Antibody Fv variants against nucleoid-associated protein DSM19430T_32540

The target was the bacterial nucleoid-associated protein DSM19430T_32540: MRGMNDMLRQAQQMQRKMTELQDQLGTRTVEATSGGGMVAVVCNGKQDILSIKIDPAAVDPSDVDMLQDLVLTAINEAIRQSKAMVEKEMGAITGGMKIPGLF

The starting Fv, numbered sequentially along its heavy (H:) and light (L:) chains, was: VH: EVQLVESGAEVKKPGSSVKVSCKASGDTFSNHIFSWVRQAPGQGLEWMGGILSIYDKINYAQKFQGRVTITADESTSTAYMELSSLRSEDTAVYYCARDPDIFSTSRNVYYAMYVWGQGTTVTVSS VL: QSALTQPASVSGSLGQSVTISCTGSSSDVGRLSLVSWYQQHPGKAPNLMIYDTNRASGVSNRFSGSKSGNTASLTISGLQAEDEADYYCSSVLGIVKYVFGGGTKLTVL

In silico complex, binder last:
């Protein structure tokens, strides 16, 4: 009885921490750049792209393909950093256990 | 460490052409912007033009449009600048310079001429 | 003419601070993009000191860059004899397109 009650308490505490993290994912952000800072992208912990800032010097109608590649590079890096941030935060809650399918 | 080694000094007559080479040691060539910058005696730096090989993008400063040709040979990691119809005012040191990889996402990599060659002195005299 | 205006010269005494300005032309007001600062000693190639507002690797923390509106500034604190050099700002007009300011000669008194 006491050992099972301790296990239930620990599970409930972990679930509360997970819920708190989920509620905060939308407010936690990362920023990534490409083109030496000419493109900057902000992404949150839910992998929503919140902003794309492009320096006007990077905008040339004859160079659309290059601009697209730079934006794509920054977006992919921002998403990678968001995933890494969430994985680090989840690891701190689970004590290093990975939960398949959750993240 | 990346280095840019330029071809040797040249003495030219008015009306002729000069072609300066810039060999890059080290990593990838095509993802870097190579610029040519000149400096006449006692004068400031002038950006002449540059090349980004991965997109075949070449731009020239308006002052040099029509007289300068910038090319690159990726197989030898060498950029070239050719200036035609030389005049005495073209007497200068000609530098090549290189930006970091345009696709780098490192926070310490910014759009600037980070690596410079030693400079090539071109003297135009009759 | 260059789109970037610098003072021709500035001077300061050892240990003092100096500031070199770099201002865009009226036709380019508000388009100072990725301003960089280069130091050049006589007979040598330019050396990147500041990119945007950040110090290049190995550059002393006595050098700082800032930007406000259409003006970028290079500040050198704790002035030393070796800081006597020419200083150039540059701006990016496009992916493969730069412009330099006219240069500023710094004299250390």
């Amino acid at each position: 009885m006491r050992g099972m009650n301790d296990m239930l308490r620990q599970a409930q505490q972990m679930q509360r921490k997970m819920t708190e993290l989920q509620d905060q994912l939308g407010t936690r952000t990362v920023e990534a750049t490409s083109g030496g800072g000419m493109v900057a992208v902000v992404c949150n912990g839910k992998q929503d792209i919140l902003s794309i800032k492009i320096d006007p010097a990077a905008v040339d109608p004859s160079d659309v393909d290059m601009l697209q590649d730079l934006v794509l590079t920054a977006i992919n890096e921002a998403i990678r950093q968001s995933k890494a941030m969430v994985e680090k935060e989840m690891g701190a809650i689970t004590g290093g256990m990975k939960i398949p399918g959750l993240f | 460490e990346v280095q840019l080694v330029e071809s040797g000094a040249e003495v030219k007559k008015p009306g002729s052409s000069v072609k300066v080479s810039c060999k890059a040691s080290g990593d990838t060539f095509s993802n870097h912007i190579f610029s040519w910058v000149r400096q006449a005696p006692g004068q400031g730096l002038e950006w002449m033009g540059g090349i980004l090989s991965i997109y075949d993008k070449i731009n020239y400063a308006q002052k040099f449009q029509g007289r300068v040709t910038i090319t690159a040979d990726e197989s030898t990691s060498t950029a070239y600048m050719e200036l035609s119809s030389l005049r005495s005012e073209d007497t200068a040191v000609y530098y090549c310079a290189r930006d970091p990889d345009i696709f780098s996402t490192s926070r310490n990599v910014y759009y600037a001429m980070y690596v410079w060659g030693q400079g090539t002195t071109v003297t135009v005299s009759s | 003419q260059s789109a970037l205006t610098q003072p021709a010269s500035v001077s300061g005494s050892l240990g003092q601070s100096v500031t070199i300005s770099c201002t865009g032309s009226s036709s380019d007001v508000g388009r100072l993009s990725l301003v960089s600062w280069y130091q050049q000693h006589p007979g040598k190639a330019p050396n990147l000191m500041i990119y945007d507002t950040n110090r290049a690797s190995g550059v002393s923390n006595r050098f700082s860059g800032s930007k406000s509106g259409n003006t970028a500034s290079l500040t050198i604190s704790g002035l030393q004899a070796e800081d006597e050099a020419d200083y150039y700002c540059s701006s990016v007009l496009g992916i493969v397109k730069y412009v330099f300011g006219g240069g500023t000669k710094l004299t250390v008194l």

Nothing was measured experimentally; all structures and binding effects were computational predictions.

Following H:Y111F in CDR-H3, the complex showed improved predicted binding. The tyrosine had rested against target Met38, and the phenylalanine kept that contact while also reaching target Ala57 and Ala58. Removing the hydroxyl probably suited this nonpolar patch, whose side chains offered it no good hydrogen-bond partner. This mutant became the running best.

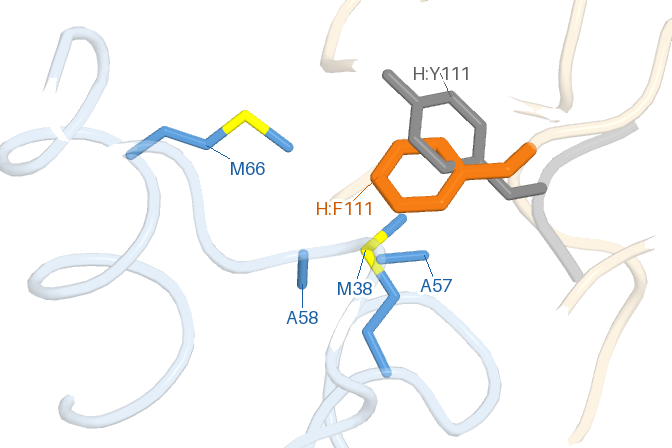
H:Y111F near target Met38, Ala57, Ala58 and Met66, with the old binder laid onto the new pose, the old side chain gray, the new one orange and target residues blue. Here and below, any dashes link polar atoms that lie close in one sampled model; the description keeps to bonds found in a majority of the models.

The H:R107S mutant showed far poorer predicted binding. H:Arg107 in CDR-H3 had formed a salt bridge with target Glu31, for which serine had neither the charge nor the reach. The mutant could not be placed reliably on the target, however, so it was unclear whether that bridge or some other role of the arginine mattered. The replacement was dropped.

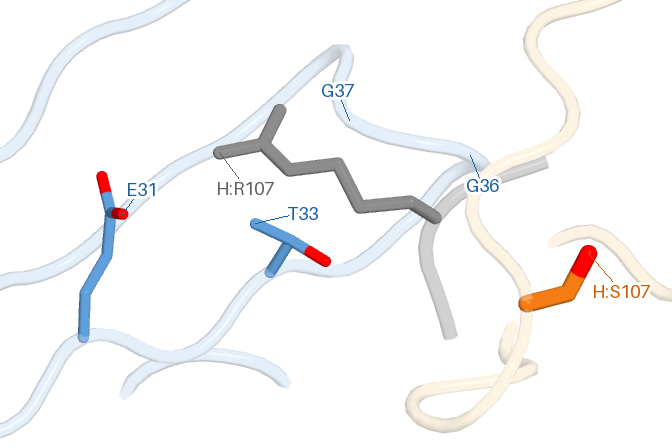
H:R107S with target Glu31, Thr33, Gly36 and Gly37.

Swapped into the running best, H:F103Y/H:T105I severely impaired modelled binding. In CDR-H3, H:Phe103 had lain against target Asp69 and Leu70, while H:Thr105 had made a backbone hydrogen bond to target Thr33 and touched target Glu77. No dependable arrangement emerged for the mutant. A new hydroxyl beside the leucine or a lost one beside the glutamate could have been unfavorable, but the effects were inseparable, and neither replacement was kept.

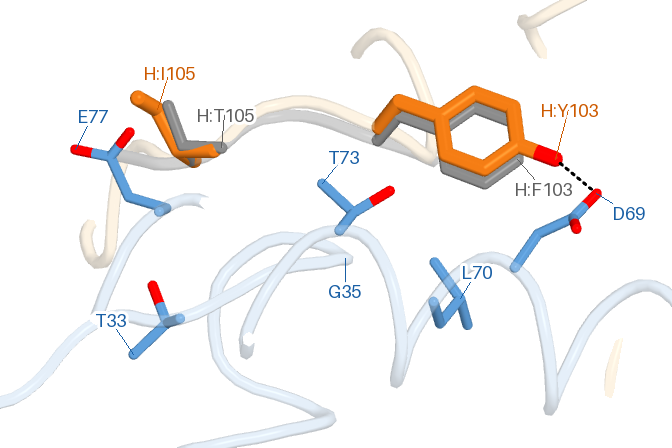
H:F103Y/H:T105I with target Thr33, Gly35, Asp69, Leu70, Thr73 and Glu77.

After H:Y110N/L:I95G, the complex showed impaired predicted binding. H:Tyr110 in CDR-H3 had covered target Gly36, Gly37, Met38 and Asp55, hydrogen-bonding to the last, whereas asparagine only grazed Gly36. L:Ile95 in CDR-L3 had packed against target Ala58, Asp60 and Met66, whereas glycine merely brushed Ala57, Val59 and Asp60. H:Tyr55 gained packing against target Asp69, apparently too little to offset shrinking two side chains. The running best stood.

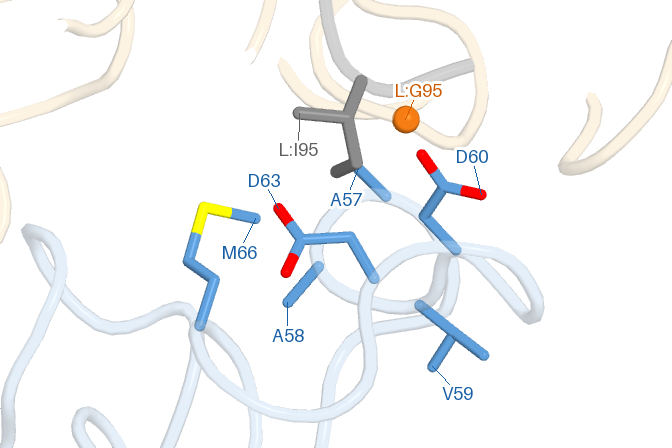
L:I95G with target Ala57, Ala58, Val59, Asp60, Asp63 and Met66.

The H:K57N/H:I102N mutant was predicted to bind much more poorly and was set aside. H:Lys57 in CDR-H2 had hydrogen-bonded to target Ser62 and formed a salt bridge with target Asp63. H:Ile102 in CDR-H3 had paired its backbone with that of target Gly35 and leaned on target Met38. The mutant's placement was uncertain. Either losing a positive charge beside an acidic loop or putting an amide against a nonpolar surface could have been responsible.

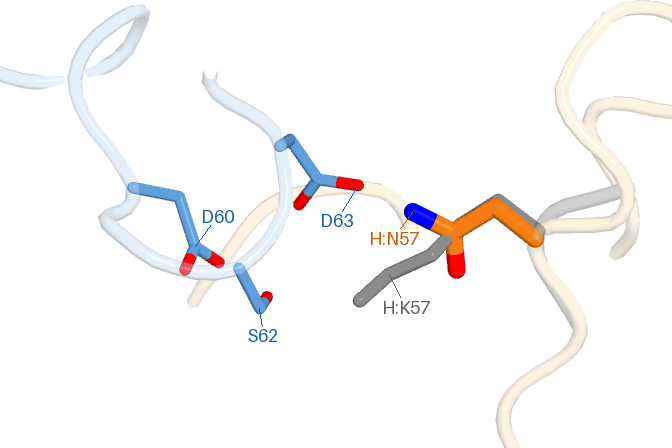
H:K57N laid onto the earlier design's pose, with target Asp60, Ser62 and Asp63.

Introduced into the running best, H:R107T sharply weakened computed binding. The arginine had paired with target Glu31, and with threonine no trustworthy complex was obtained. Threonine thus fared like serine, suggesting that a short, neutral hydroxyl side chain could not supply what the long, charged one gave this loop. Arginine stayed.

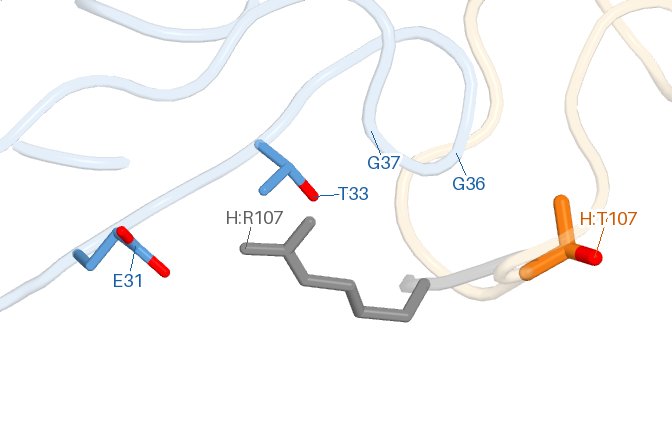
H:R107T laid onto the earlier design's pose, with target Glu31, Thr33, Gly36 and Gly37.

Following H:F111L/L:S33K, predicted binding improved, and both replacements were carried forward. H:Leu111 kept the contact with target Met38, exchanged target Ala57 and Ala58 for Gly35 and Gly36, and formed a backbone-to-backbone hydrogen bond with Gly36. In CDR-L1, L:Ser33 had skimmed target Asp55 and Ala57, and lysine skimmed only Asp55. The contacts suggested that the smaller leucine let CDR-H3 settle against the target's glycine loop, although neither replacement was tested alone. The salt bridge from H:Arg107 to target Glu31 disappeared, so its loss alone seemed an incomplete explanation for the serine and threonine results.

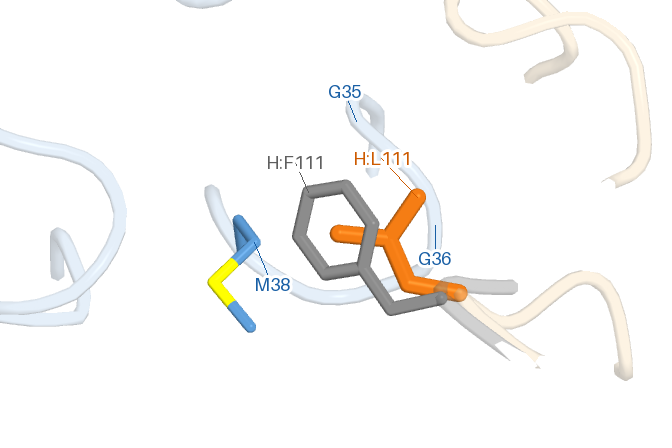
H:F111L with target Gly35, Gly36 and Met38, the old binder laid onto the new pose.

The H:Y55L/H:Y110T mutant showed far poorer modelled binding and was discarded. H:Tyr55 in CDR-H2 had packed against target Met66 and hydrogen-bonded to target Asp69, while H:Tyr110 by now only grazed target Gly36. The mutant had no reliable binding geometry. Leucine could not reproduce the tyrosine's hydrogen bond, making H:Y55L the likelier cause, though the pairing left this unproven.

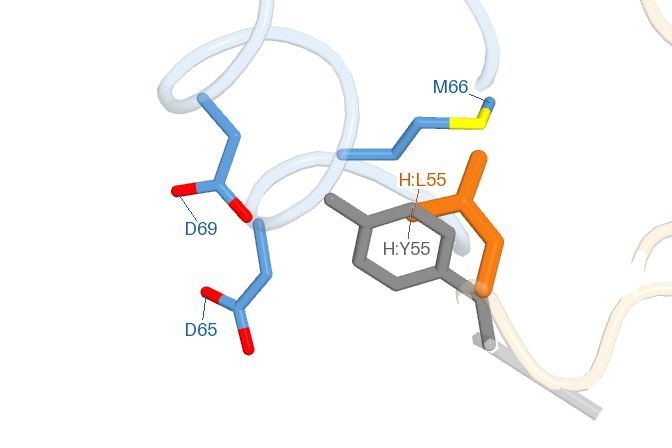
H:Y55L laid onto the earlier design's pose, with target Asp65, Met66 and Asp69.

Placed in the running best, H:T105M/H:V109A impaired predicted binding. Methionine met target Glu77 as threonine had, and alanine, like valine, lay at the fringe of target Gly36 and Gly37, so the contacts did not explain the decline. Both replacements removed beta-branched residues, which might have helped hold CDR-H3 in shape. Neither was retained.

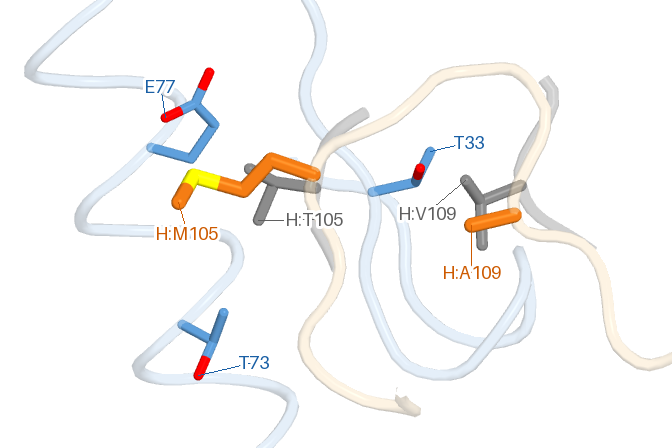
H:T105M/H:V109A with target Thr33, Thr73 and Glu77.

After H:Y110N/L:R31G, the complex showed essentially unchanged predicted binding. Asparagine brushed target Gly36 just as tyrosine had. L:Arg31 in CDR-L1 had formed a salt bridge with target Asp55, and glycine made no lasting contact. Unless the two effects cancelled, neither the ring nor the bridge contributed much here. This hinted that L:I95G had driven the decline of H:Y110N/L:I95G, although the tyrosine had been more engaged in that background. The running best was kept.

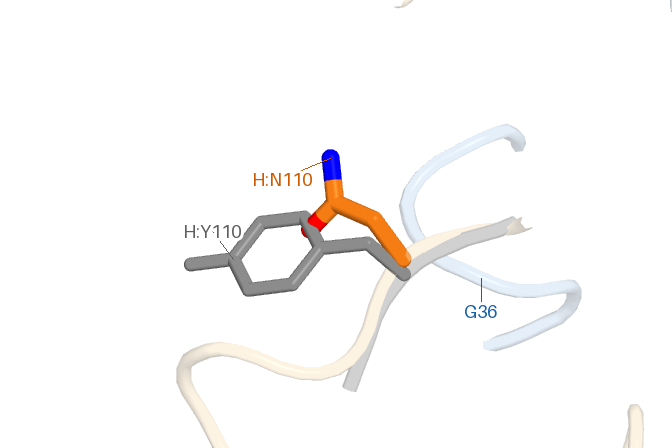
H:Y110N with target Gly36.

The H:V109I mutant showed about the same computed binding. Valine and isoleucine both made only glancing contact with target Gly36 and Gly37, so the extra carbon apparently found nothing to pack against. Valine remained.

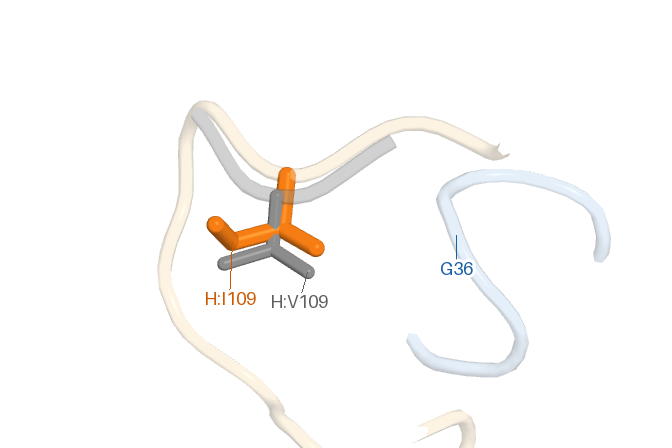
H:V109I with target Gly36.

Swapped into the running best, H:Y110R/L:K33G boosted predicted binding, and both replacements were adopted. H:Arg110 packed against target Gly36, which tyrosine had only brushed. Glycine at L:33 gave up lysine's faint contact with target Asp55, and H:Phe103 lost its packing against target Asp69. The flexible arginine may have fitted the glycine loop more closely than a rigid ring, but its share of the gain could not be separated from that of the light-chain replacement.

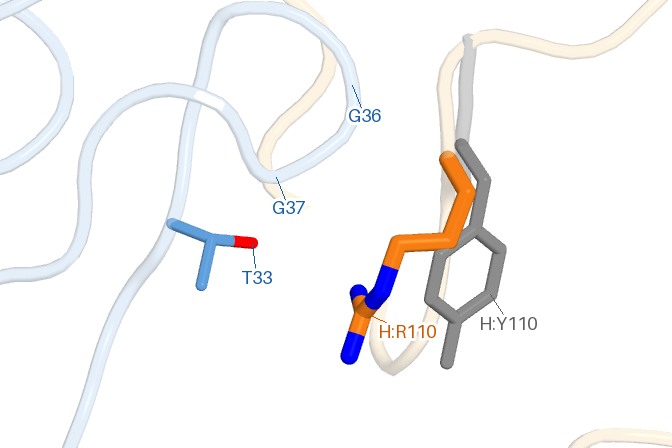
H:Y110R with target Thr33, Gly36 and Gly37.

Following L:I95W, modelled binding was about the same. Tryptophan retained isoleucine's contacts with target Met38, Ala58 and Met66, added target Gly35, Asp63 and Leu70, and hydrogen-bonded to the Ala58 backbone. Meanwhile H:Lys57 lost its salt bridge with target Asp60 and its packing against target Met66. The large ring's gains were plausibly offset by these losses, and isoleucine stayed.

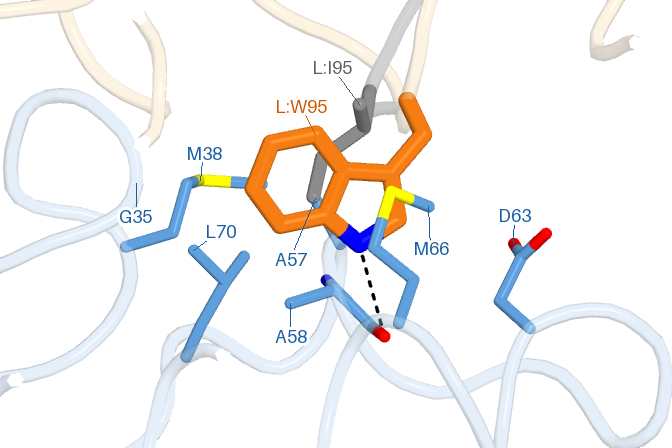
L:I95W with target Gly35, Met38, Ala57, Ala58, Asp63, Met66 and Leu70.

The H:S104A mutant showed practically unchanged predicted binding. Both residues at this CDR-H3 position lay just within reach of target Thr33 and Ser34, suggesting that the serine hydroxyl did little at the interface. The replacement was not carried forward.

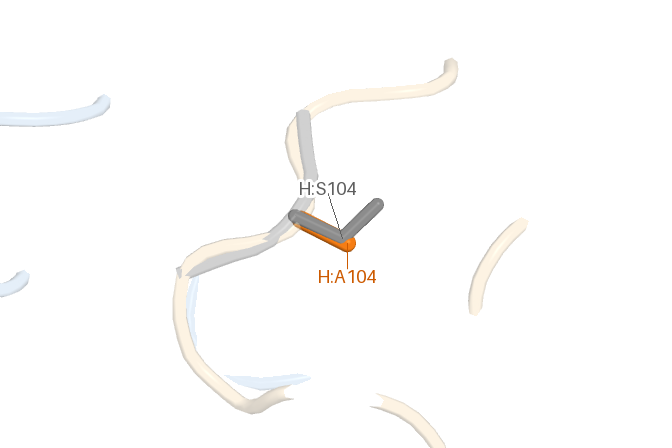
H:S104A, with no target residue close enough to be drawn.

Introduced alone into the running best, H:I102N greatly impaired predicted binding and was rejected. Isoleucine had made a backbone-to-backbone hydrogen bond with target Gly35 and packed against target Leu70, while asparagine held no stable contact. The binder shifted: H:Thr105 left target Glu77, and H:Leu111 lost both its hydrogen bond to target Gly36 and its contact with target Met38. New packing of H:Phe103 on target Gly35 and L:Leu34 on target Gly36 did not compensate. The nonpolar side chain probably anchored CDR-H3 so that its backbone could pair with the target. This replacement might also have sufficed to explain the H:K57N/H:I102N result, leaving the lysine's importance unsettled.

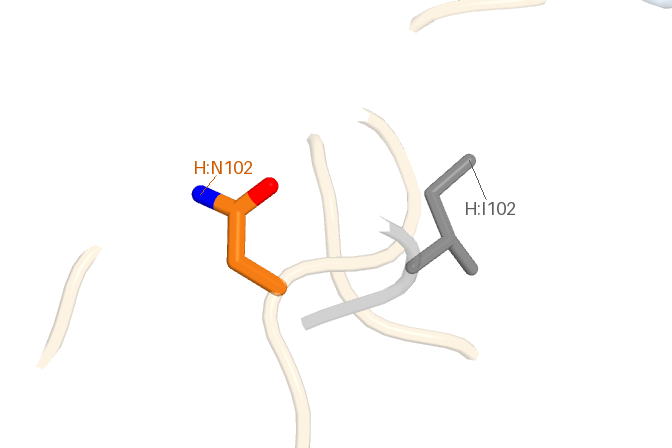
H:I102N, the old binder laid onto the new pose, with no target residue near enough to be drawn.

The best design overall was the one produced by H:Y110R/L:K33G, which differed from the start by H:Y110R/H:Y111L/L:S33G. Its predicted binding was far better than that of the start, and its interface was modelled with confidence.

Its sequence was: VH: EVQLVESGAEVKKPGSSVKVSCKASGDTFSNHIFSWVRQAPGQGLEWMGGILSIYDKINYAQKFQGRVTITADESTSTAYMELSSLRSEDTAVYYCARDPDIFSTSRNVRLAMYVWGQGTTVTVSS VL: QSALTQPASVSGSLGQSVTISCTGSSSDVGRLGLVSWYQQHPGKAPNLMIYDTNRASGVSNRFSGSKSGNTASLTISGLQAEDEADYYCSSVLGIVKYVFGGGTKLTVL

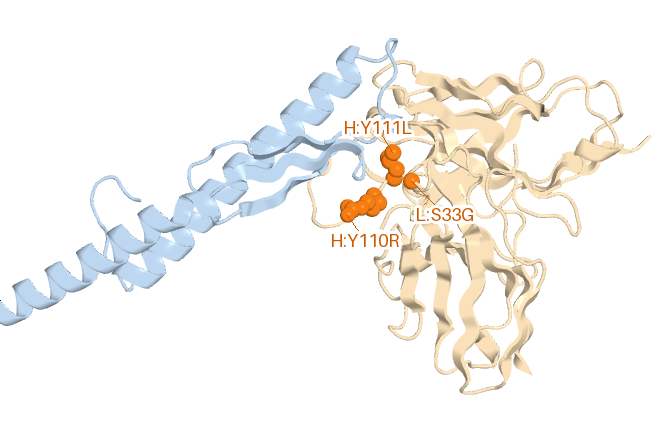
The whole final complex, with the target pale blue, the binder pale orange and the side chains that differ from the start as orange spheres.

Taken together, the predictions favored a CDR-H3 lying closely along the target's glycine loop, with backbone hydrogen bonds flanked by nonpolar packing. Aliphatic side chains suited this role: H:Ile102 paired with target Gly35 and touched Leu70, and H:Leu111 paired with target Gly36 and covered Met38. Around them, the favored design placed phenylalanine at H:103 against target Leu70, threonine at H:105 against target Glu77 and arginine at H:110 against target Gly36. Nonpolar L:Leu34 and L:Ile95 covered the target patch formed by Met38, Ala58 and Met66. In CDR-H2, H:Tyr55 offered a ring to target Met66 and a hydrogen bond to Asp69, while H:Lys57 offered a positive charge to target Asp60 and Asp63. Many of these preferences rested on contacts or paired replacements rather than isolated tests.

The predictions argued most clearly against asparagine at H:102 and short polar residues at H:107, and they preferred a side chain without tyrosine's hydroxyl at H:111. Paired replacements also cautioned against leucine at H:55, glycine at L:95, tyrosine at H:103 and larger nonpolar residues at H:105. Small changes at H:104 and H:109 brought no predicted gain, and neither did extra bulk at L:95, where new contacts came at the expense of existing ones.